This site on an acyl carrier protein from Fulvivirga poses a problem of mixed chemistry. Leucine, methionine, proline and aromatic side chains lie exposed on short helices, with acidic residues and small polar groups close beside them. A binder has to cover the greasy surface without stranding those polar groups away from water.

The target sequence is: MANNVDKDKIQNFIINELSALLKIDSDKIDPSIEFLNLGIDSLTGLNLMTKLENLLKMELDPIMFWNYPTIEKLSEHLSTKTSAL

The starting design, a helical minibinder of 93 residues, is: SLEEVREELKSQVEDLIEELEEDAEDAIDLRHLEILRMLLEILSDPDATIAERNAAQYVVLKFAKRKGRLGEYVEAAEAMNAVMAEAHREMNQ

Backbone model:
């Protein structure tokens, strides 16, 4: 498998979930743009993080969006913490 | 208004701190209390950014969900999120 498969899997999962939640095409979701600038509010963020916790089988730090405010940064961080993808 | 959002979030965080201080037993509870106290300090600053207010709202909702009480917060969160989204658009014109 490629060396960054877990990061890519997490990033694609987030993009697909946000595509469904925001009802926009996944190719319109720029992973380098801050969540707030993508129009993601706290309720959408909660829904996304709940799905991530279920995927990863772990509770995520409540301030995760604060520390990692883009899809790219969040996915990179989570790839270092998980072995279960 | 953004000031009303900040005041409501501050009140919600204060309530959650009080509840958790009564029930705190383990390292996870202590981490959560630390986070809530940090949010209270941030929300006490009238210059708290929209990003900081949005992150605070997220944390409140996460803790409400953990307690099985998310439904009590959703209407207020929708109202506050609308105010923050409008303010964010105006700042980024």
């Amino acid at each position: 498998m490629a060396n960054n498969v877990d990061k890519d899997k997490i990033q694609n999962f987030i993009i697909n979930e946000l595509s469904a939640l925001l009802k926009i095409d996944s190719d319109k979701i720029d992973p380098s743009i801050e969540f707030l600038n993508l129009g993601i509010d706290s309720l959408t963020g909660l829904n996304l993080m709940t799905k991530l916790e279920n995927l990863l089988k772990m509770e995520l730090d409540p301030i995760m969006f604060w520390n990692y405010p883009t899809i790219e940064k969040l996915s990179e961080h989570l790839s270092t913490k998980t072995s279960a993808l | 208004s953004l000031e009303e959002v900040r005041e409501e979030l501050k009140s919600q965080v204060e309530d959650l701190i009080e509840e958790l201080e009564e029930d705190a037993e383990d390292a996870i509870d202590l981490r959560h209390l630390e986070i809530l106290r940090m949010l209270l300090e941030i929300l006490s600053d009238p210059d708290a950014t929209i990003a900081e207010r949005n992150a605070a709202q997220y944390v409140v909702l996460k803790f409400a969900k953990r307690k099985g009480r998310l439904g009590e917060y959703v209407e207020a969160a929708e109202a506050m999120n609308a105010v923050m989204a409008e303010a964010h658009r105006e700042m980024n014109q």

The binder's third helix runs across the site, with Tyr58 lying among the target's Ser42, Gly45, Leu46, Met49, Pro62 and Phe65, while its second and fourth helices flank it. Every substitution is made in the binder, and each variant is compared with the template, meaning the best design so far. All structures and changes in binding described here are computed, and none has been confirmed by measurement.

## Position 15

With alanine in place of Asp15, the binder is predicted to grip the target about as tightly as before. Neither side chain at this first-helix position makes steady contact with the target, so removing the charge has little to act on. Elsewhere, the binder's Lys65 settles against the target's Thr50, to no evident benefit. The template is unchanged.

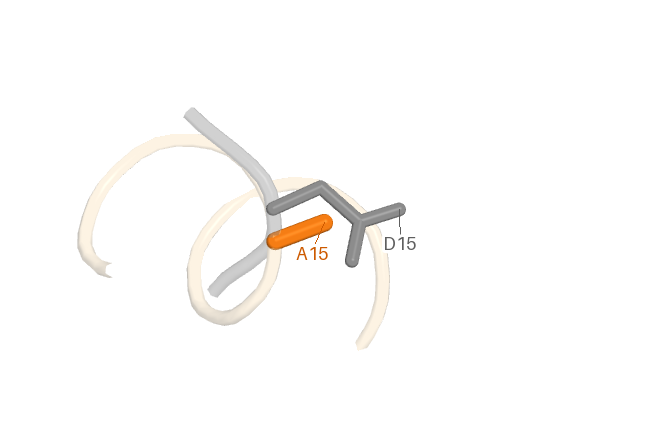
Alanine in place of Asp15, with no target residue near enough to draw; in the close-ups, old side chains are gray, new ones orange and target residues blue. These views use one predicted model apiece and draw its polar contacts as dashes; the discussion ignores those that don't recur across predictions.

## Positions 38, 61, 62 and 65

The binder carrying asparagine in place of Met38, methionine in place of Leu61, tyrosine in place of Lys62 and asparagine in place of Lys65 shows a large loss of predicted affinity. It has no reliable docked position, so only the old contacts can guide us.

Met38 only grazes the target, but Leu61 rests on the target's Ser42 and Leu43, and both lysines lie against its Leu46. Lys62 also reaches the target's Pro62 and forms a salt bridge with its Glu53. Tyrosine cannot supply that charge, which may contribute, though the substitutions cannot be judged separately. The template stays.

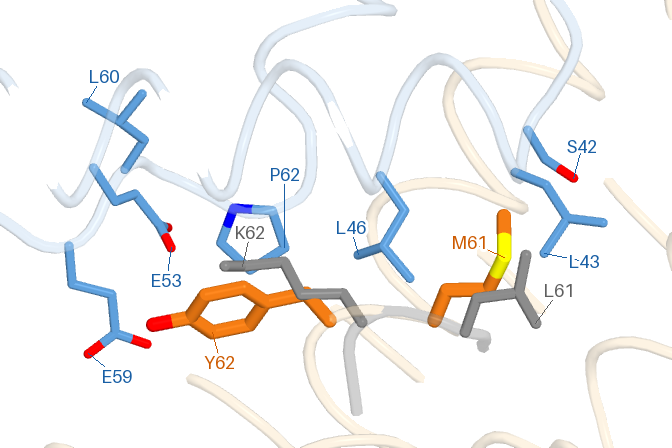
Tyrosine in place of Lys62 and methionine in place of Leu61, overlaid on the template's pose near the target's Ser42, Leu43, Leu46, Glu53 and Pro62.

## Positions 39 and 58

The variant with tyrosine in place of Leu39 and tryptophan in place of Tyr58 loses heavily to the template on computed affinity. No dependable model of the complex emerges. In the template, Leu39 leans on the target's Trp66, and Tyr58 sits in the middle of the site. Both replacements are bulkier, so crowding is a plausible cause, at either position or both. Neither is kept.

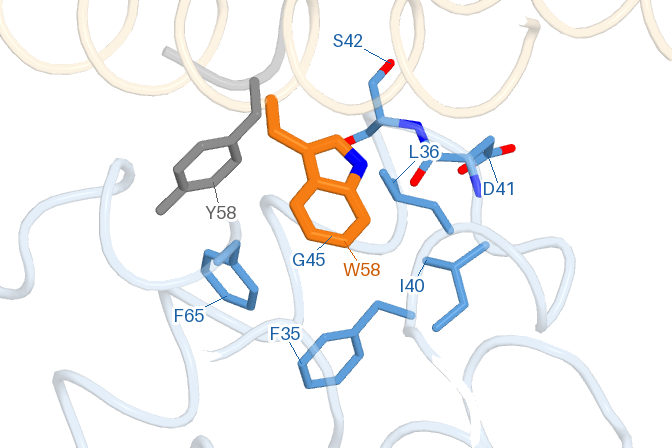
Tryptophan in place of Tyr58, with the target's Leu36, Ser42, Gly45 and Phe65 among the residues drawn.

## Positions 22 and 55

Alanine in place of Glu22, together with phenylalanine in place of Ala55, amounts to a predicted upgrade to binding. Position 22 is clear of the target in both forms. Ala55 touches only the target's Trp66, whereas the phenylalanine ring spreads across Pro62, Ile63, Phe65 and Trp66, a hydrophobic patch well suited to a flat, nonpolar group.

The surrounding contacts shift. The binder's Ala51 now meets the target's Trp66, Leu39 and Ile42 let go of it, and Ile35 leaves the target's Ile63. The ring is the likelier source of the gain, although it is not tested alone. This variant becomes the template.

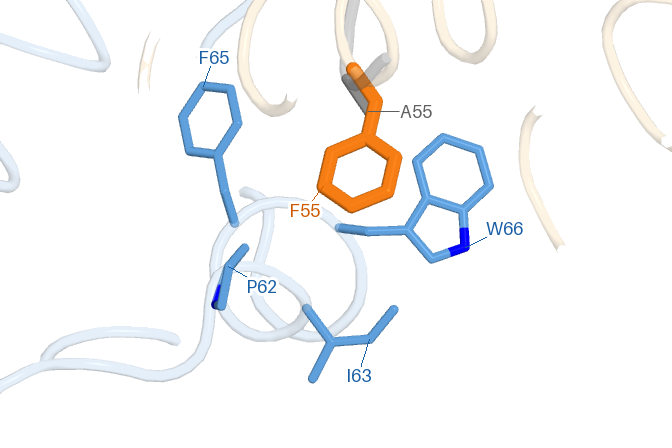
Phenylalanine in place of Ala55, beside the target's Pro62, Ile63, Phe65 and Trp66.

## Position 92

With arginine in place of Asn92, the binder is expected to bind about as tightly as the template. Near the end of the fourth helix, both side chains merely brush the target's Asn37. A salt bridge appears elsewhere, between the binder's Arg66 and the target's Glu59, without a clear advantage. Asn92 stays.

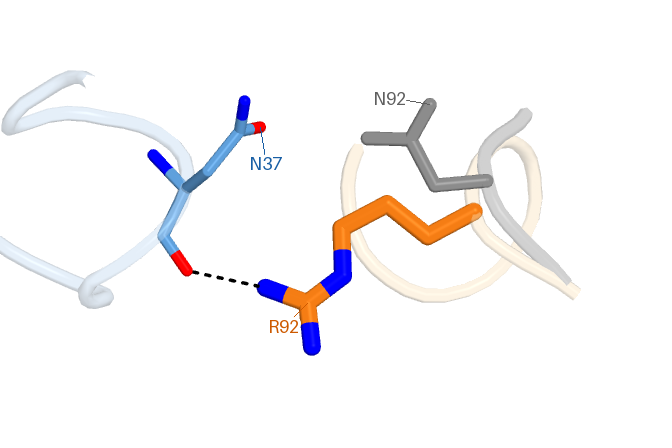
Arginine in place of Asn92, near the target's Asn37.

## Positions 52, 54, 61 and 70

The form with alanine in place of Glu52, leucine in place of Asn54, glutamate in place of Leu61 and valine in place of Leu70 is predicted to grip far less tightly. Its placement on the target is uncertain.

In the template, Glu52 lies against the target's Trp66 and Leu70 against its Leu46, and shorter side chains may not reach. Asn54 forms a hydrogen bond with the backbone of the target's Ser42, which a leucine side chain cannot do. Glutamate at 61 would put a charge against the target's Leu43. Any of these could be costly, and all are dropped.

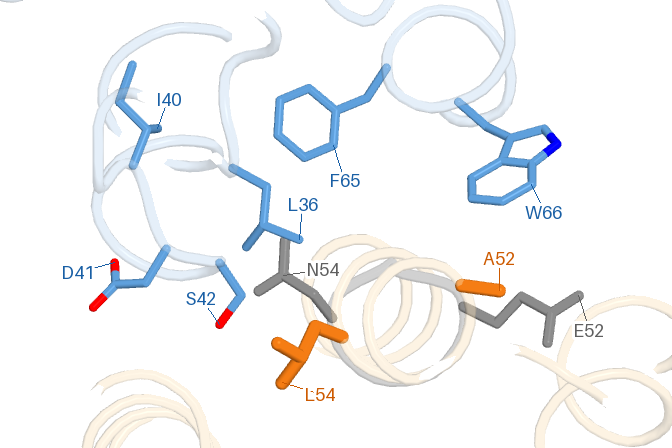
Leucine in place of Asn54 and alanine in place of Glu52, overlaid on the template's pose near the target's Asp41, Ser42, Phe65 and Trp66.

## Positions 52 and 57

Compared with the template, the binder carrying isoleucine in place of Glu52 and leucine in place of Gln57 shows a steep fall in modelled affinity. It finds no convincing pose. The original side chains rest on the target's Trp66 and Ser42, respectively. Both are flexible and polar at the tip, and branched hydrocarbons may fit these spots less well, but the contacts do not settle the cause. The template holds.

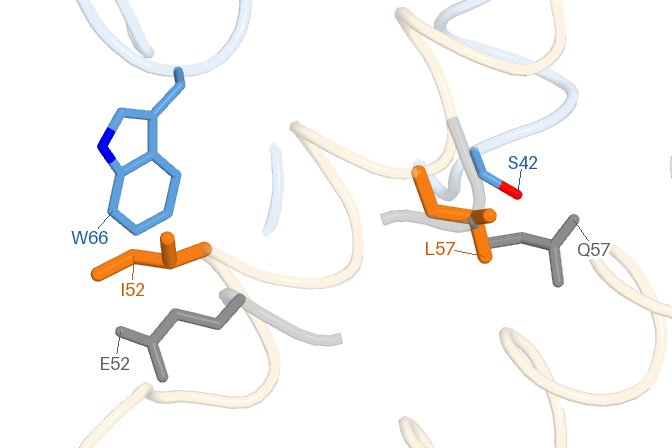
Isoleucine in place of Glu52 and leucine in place of Gln57, overlaid on the template's pose by the target's Trp66 and Ser42.

## Positions 28, 35, 38 and 81

The variant with asparagine in place of Ile28, leucine in place of both Ile35 and Met38, and glutamine in place of Asn81 loses by a wide margin on predicted affinity. The second helix slackens its hold: position 28 leaves the target's Glu59, position 38 leaves Ile63, and position 35 goes from lying firmly on Pro62 to skimming Pro62 and Ile63.

On the fourth helix, Gln81 keeps contact with the target's Asp41 and adds Leu43, but lacks the hydrogen bond that Asn81 makes to Ser42. The extra methylene presumably misplaces the amide. These losses may add up, and the variant is set aside.

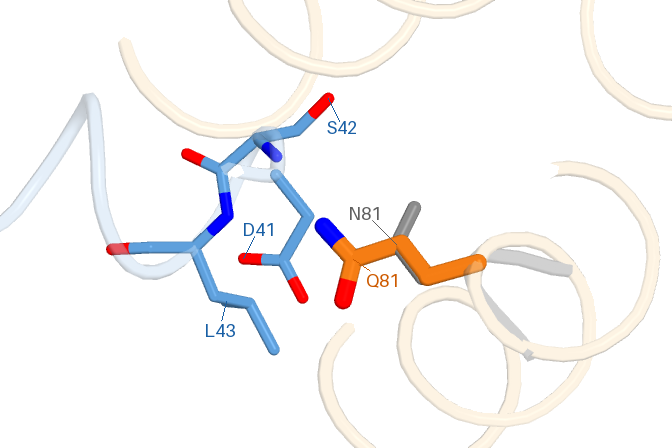
Glutamine in place of Asn81, beside the target's Asp41, Ser42 and Leu43.

## Positions 55 and 61

Think of tyrosine in place of Phe55, with arginine in place of Leu61, as a severe downgrade to predicted binding. The complex cannot be modelled with confidence. Tyrosine would bring a hydroxyl to the hydrophobic patch around the target's Phe65 and Trp66, and arginine a long, charged side chain to its Ser42 and Leu43. Either could be hard to bury, and neither is adopted.

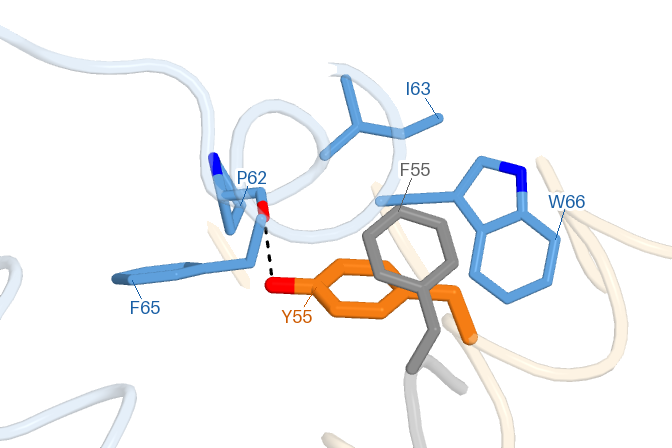
Tyrosine in place of Phe55, with the target's Pro62, Ile63, Phe65 and Trp66.

## Positions 61 and 62

With asparagine in place of Leu61 and methionine in place of Lys62, the binder is computed to bind much less tightly than the template. No trustworthy pose is available. Asparagine offers less nonpolar surface to the target's Leu43. Methionine could mimic the lysine's hydrocarbon stem against the target's Leu46 and Pro62, but cannot form the salt bridge to Glu53.

Every variant that replaces Leu61 has fared badly, which suggests that it matters, though it is never replaced alone. The template stays.

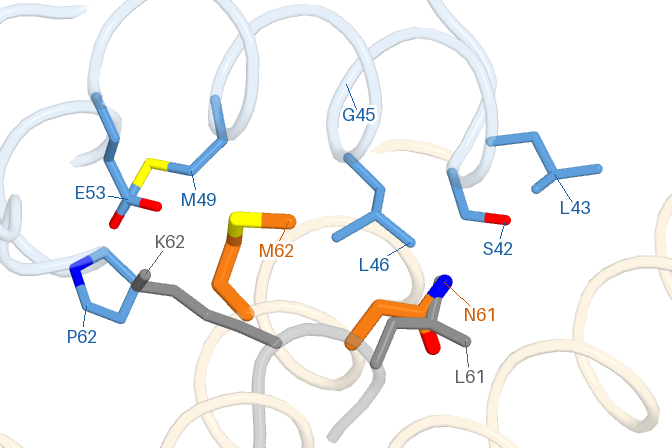
Methionine in place of Lys62 and asparagine in place of Leu61, overlaid on the template's pose near the target's Ser42, Leu43, Leu46, Glu53 and Pro62.

## Position 50

The form with tryptophan in place of Ile50 is predicted to grip the target less tightly. Isoleucine scarcely reaches the target's Leu36, while the indole lies properly against it, and the binder's Lys62 picks up the target's Met49. However, the binder's His88 loses both its contact with Leu36 and its hydrogen bond to the target's Asn37. The large ring seems to win its place at the histidine's expense, so Ile50 is retained.

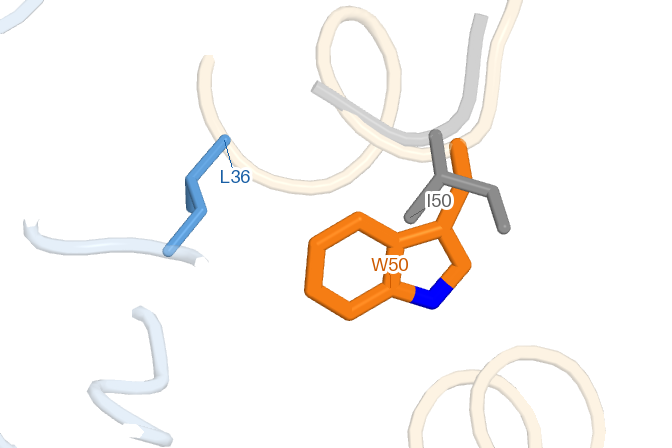
Tryptophan in place of Ile50, next to the target's Leu36.

## Position 32

The binder carrying tyrosine in place of His32 shows a gain in predicted affinity. Both rings rest on the target's Pro62, and tyrosine's broader face may suit the proline better. The binder's Lys62 also gains a hydrogen bond to the backbone of the target's Leu60, and Arg66 pairs with its Glu59. Meanwhile, the binder's Ala51 leaves the target's Trp66, and Tyr58 leaves Pro62.

The Arg66 salt bridge appeared earlier without a gain, so the ring and the backbone hydrogen bond are the more persuasive explanations. Tyr32 enters the template.

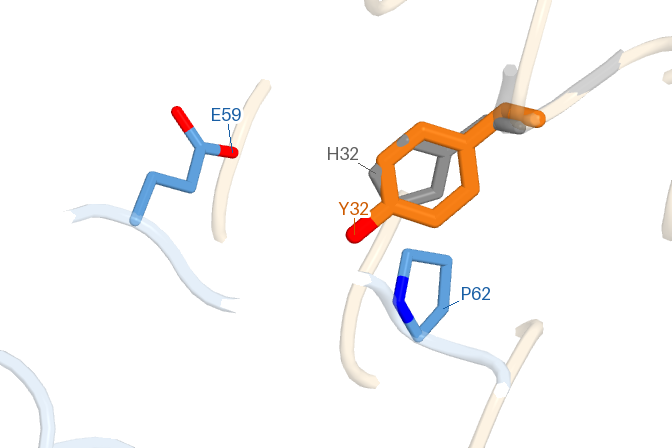
Tyrosine in place of His32, beside the target's Glu59 and Pro62.

## Position 23

The variant with asparagine in place of Asp23 roughly ties with the template on computed affinity. Neither side chain engages the target from this first-helix position, so losing the negative charge appears to matter little. It is not carried forward.

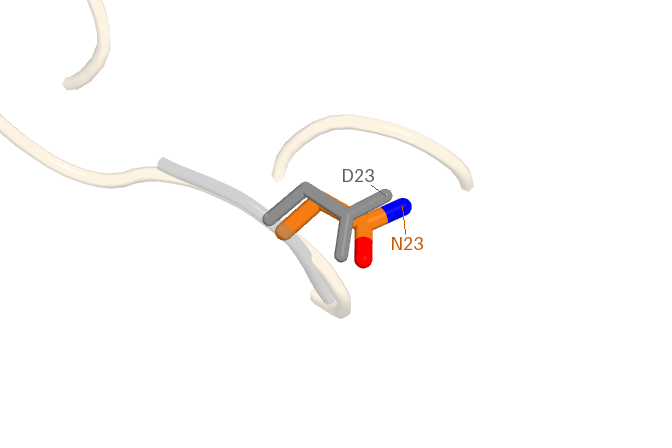
Asparagine in place of Asp23, with no target residue close enough to show.

## Positions 4 and 78

Aspartate in place of Glu4, together with lysine in place of Glu78, is neutral for predicted binding. Position 4 stays away from the target, and position 78 only glances off the target's Leu43 with either charge. Even a charge reversal seems tolerated at this fringe. The template is unchanged.

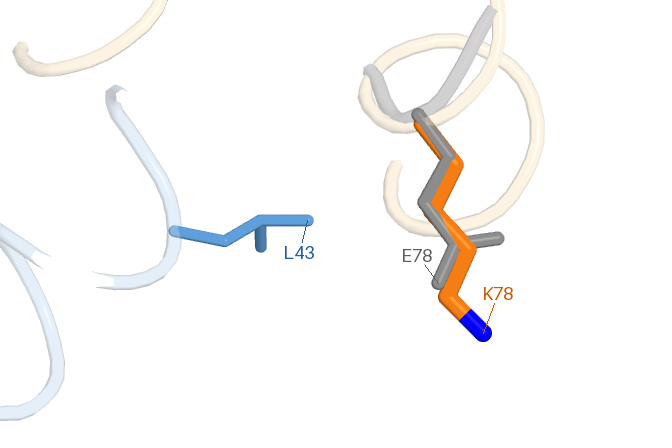
Lysine in place of Glu78, near the target's Leu43.

## Positions 10, 28, 53 and 76

With isoleucine in place of Lys10, threonine in place of Ile28, leucine in place of Arg53 and serine in place of Ala76, the binder is expected to bind more tightly than the template. Positions 10, 53 and 76 have no lasting contact with the target before or after, and Thr28 touches the target's Glu59 more lightly than isoleucine does.

The added contacts lie elsewhere: the binder's Ile50 now rests on the target's Leu36, and Ala51 returns to its Trp66. A small adjustment of the helical bundle could be responsible, but the contacts do not identify which substitution helps. All of them pass into the template.

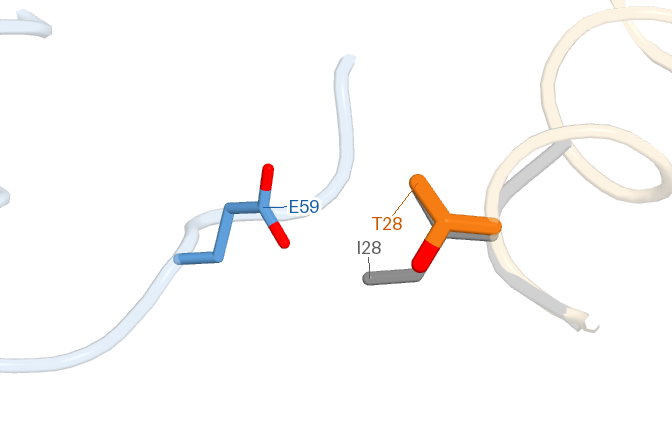
Threonine in place of Ile28, near the target's Glu59.

## Position 57

The form with methionine in place of Gln57 is predicted to grip just about as tightly. Methionine lies against the target's Ser42 much as glutamine does, suggesting that the amide is dispensable when a similarly long, flexible chain replaces it. Gln57 remains.

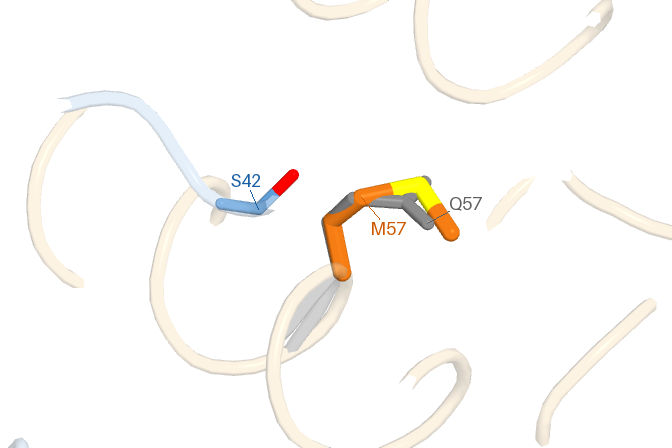
Methionine in place of Gln57, beside the target's Ser42.

## Position 81

Compared with the template, the binder carrying leucine in place of Asn81 shows a loss of predicted affinity. Leucine touches the target's Asp41 and Leu43 but cannot form the hydrogen bond to Ser42. The binder's Ala77 also comes off the target's Leu43, and Ile50 off its Leu36. Glutamine forfeited the same hydrogen bond earlier, so this position seems to need both asparagine's polarity and its short reach. Asn81 is kept.

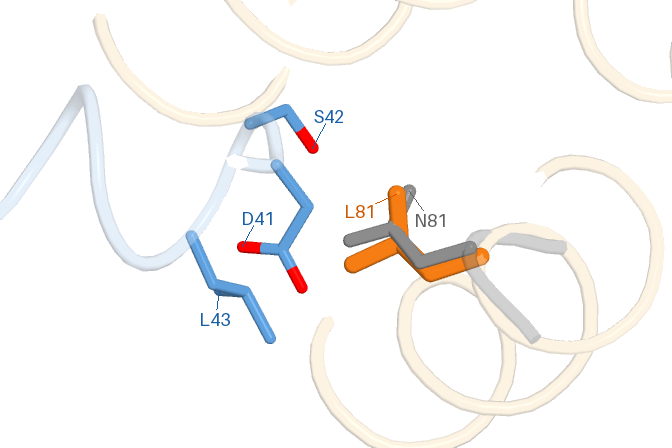
Leucine in place of Asn81, with the target's Asp41, Ser42 and Leu43.

## The design and its target

The best design overall is the current template: SLEEVREELISQVEDLIEELEADAEDATDLRYLEILRMLLEILSDPDATIAELNFAQYVVLKFAKRKGRLGEYVESAEAMNAVMAEAHREMNQ

It carries Ile10, Ala22, Thr28, Tyr32, Leu53, Phe55 and Ser76. Its interface is modelled with confidence, and its predicted binding is far better than that of the starting design.

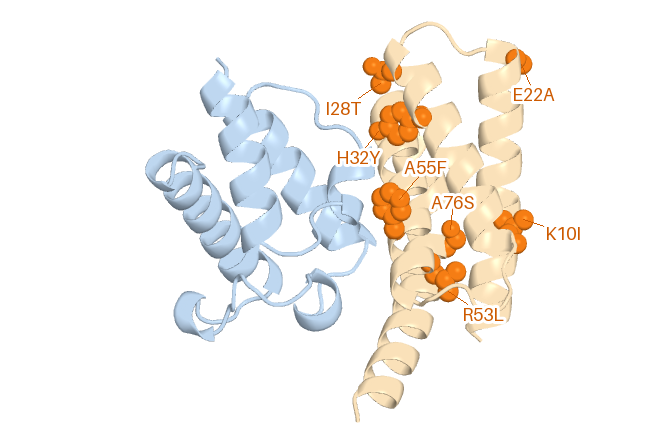
The whole final complex, with the target pale blue, the binder pale orange and the side chains that differ from the start as orange spheres.

The predictions favor aromatic rings over the target's hydrophobic center: Phe55 on its Pro62, Ile63, Phe65 and Trp66, Tyr32 on its Pro62, and Tyr58 between its Ser42 and Phe65. They also favor keeping the binder's Leu61 and Leu70 against the target's Leu43 and Leu46, although the evidence for these and for Tyr58 comes from combined substitutions.

Around that center, the preferred designs keep well-placed polar groups. The binder's Asn54 and Asn81 form hydrogen bonds with the target's Ser42, and His88 with its Asn37. The binder's Arg31, Lys62 and Arg66 meet the target's Asp61, Glu53 and Glu59, respectively.

The predictions argue against charged or polar replacements at position 61, losing the lysine at 62, enlarging position 50 at the expense of His88, and trading Asn81 for a longer or greasier side chain. Changing charge alone, at the fringe or away from the site, is predicted to do little.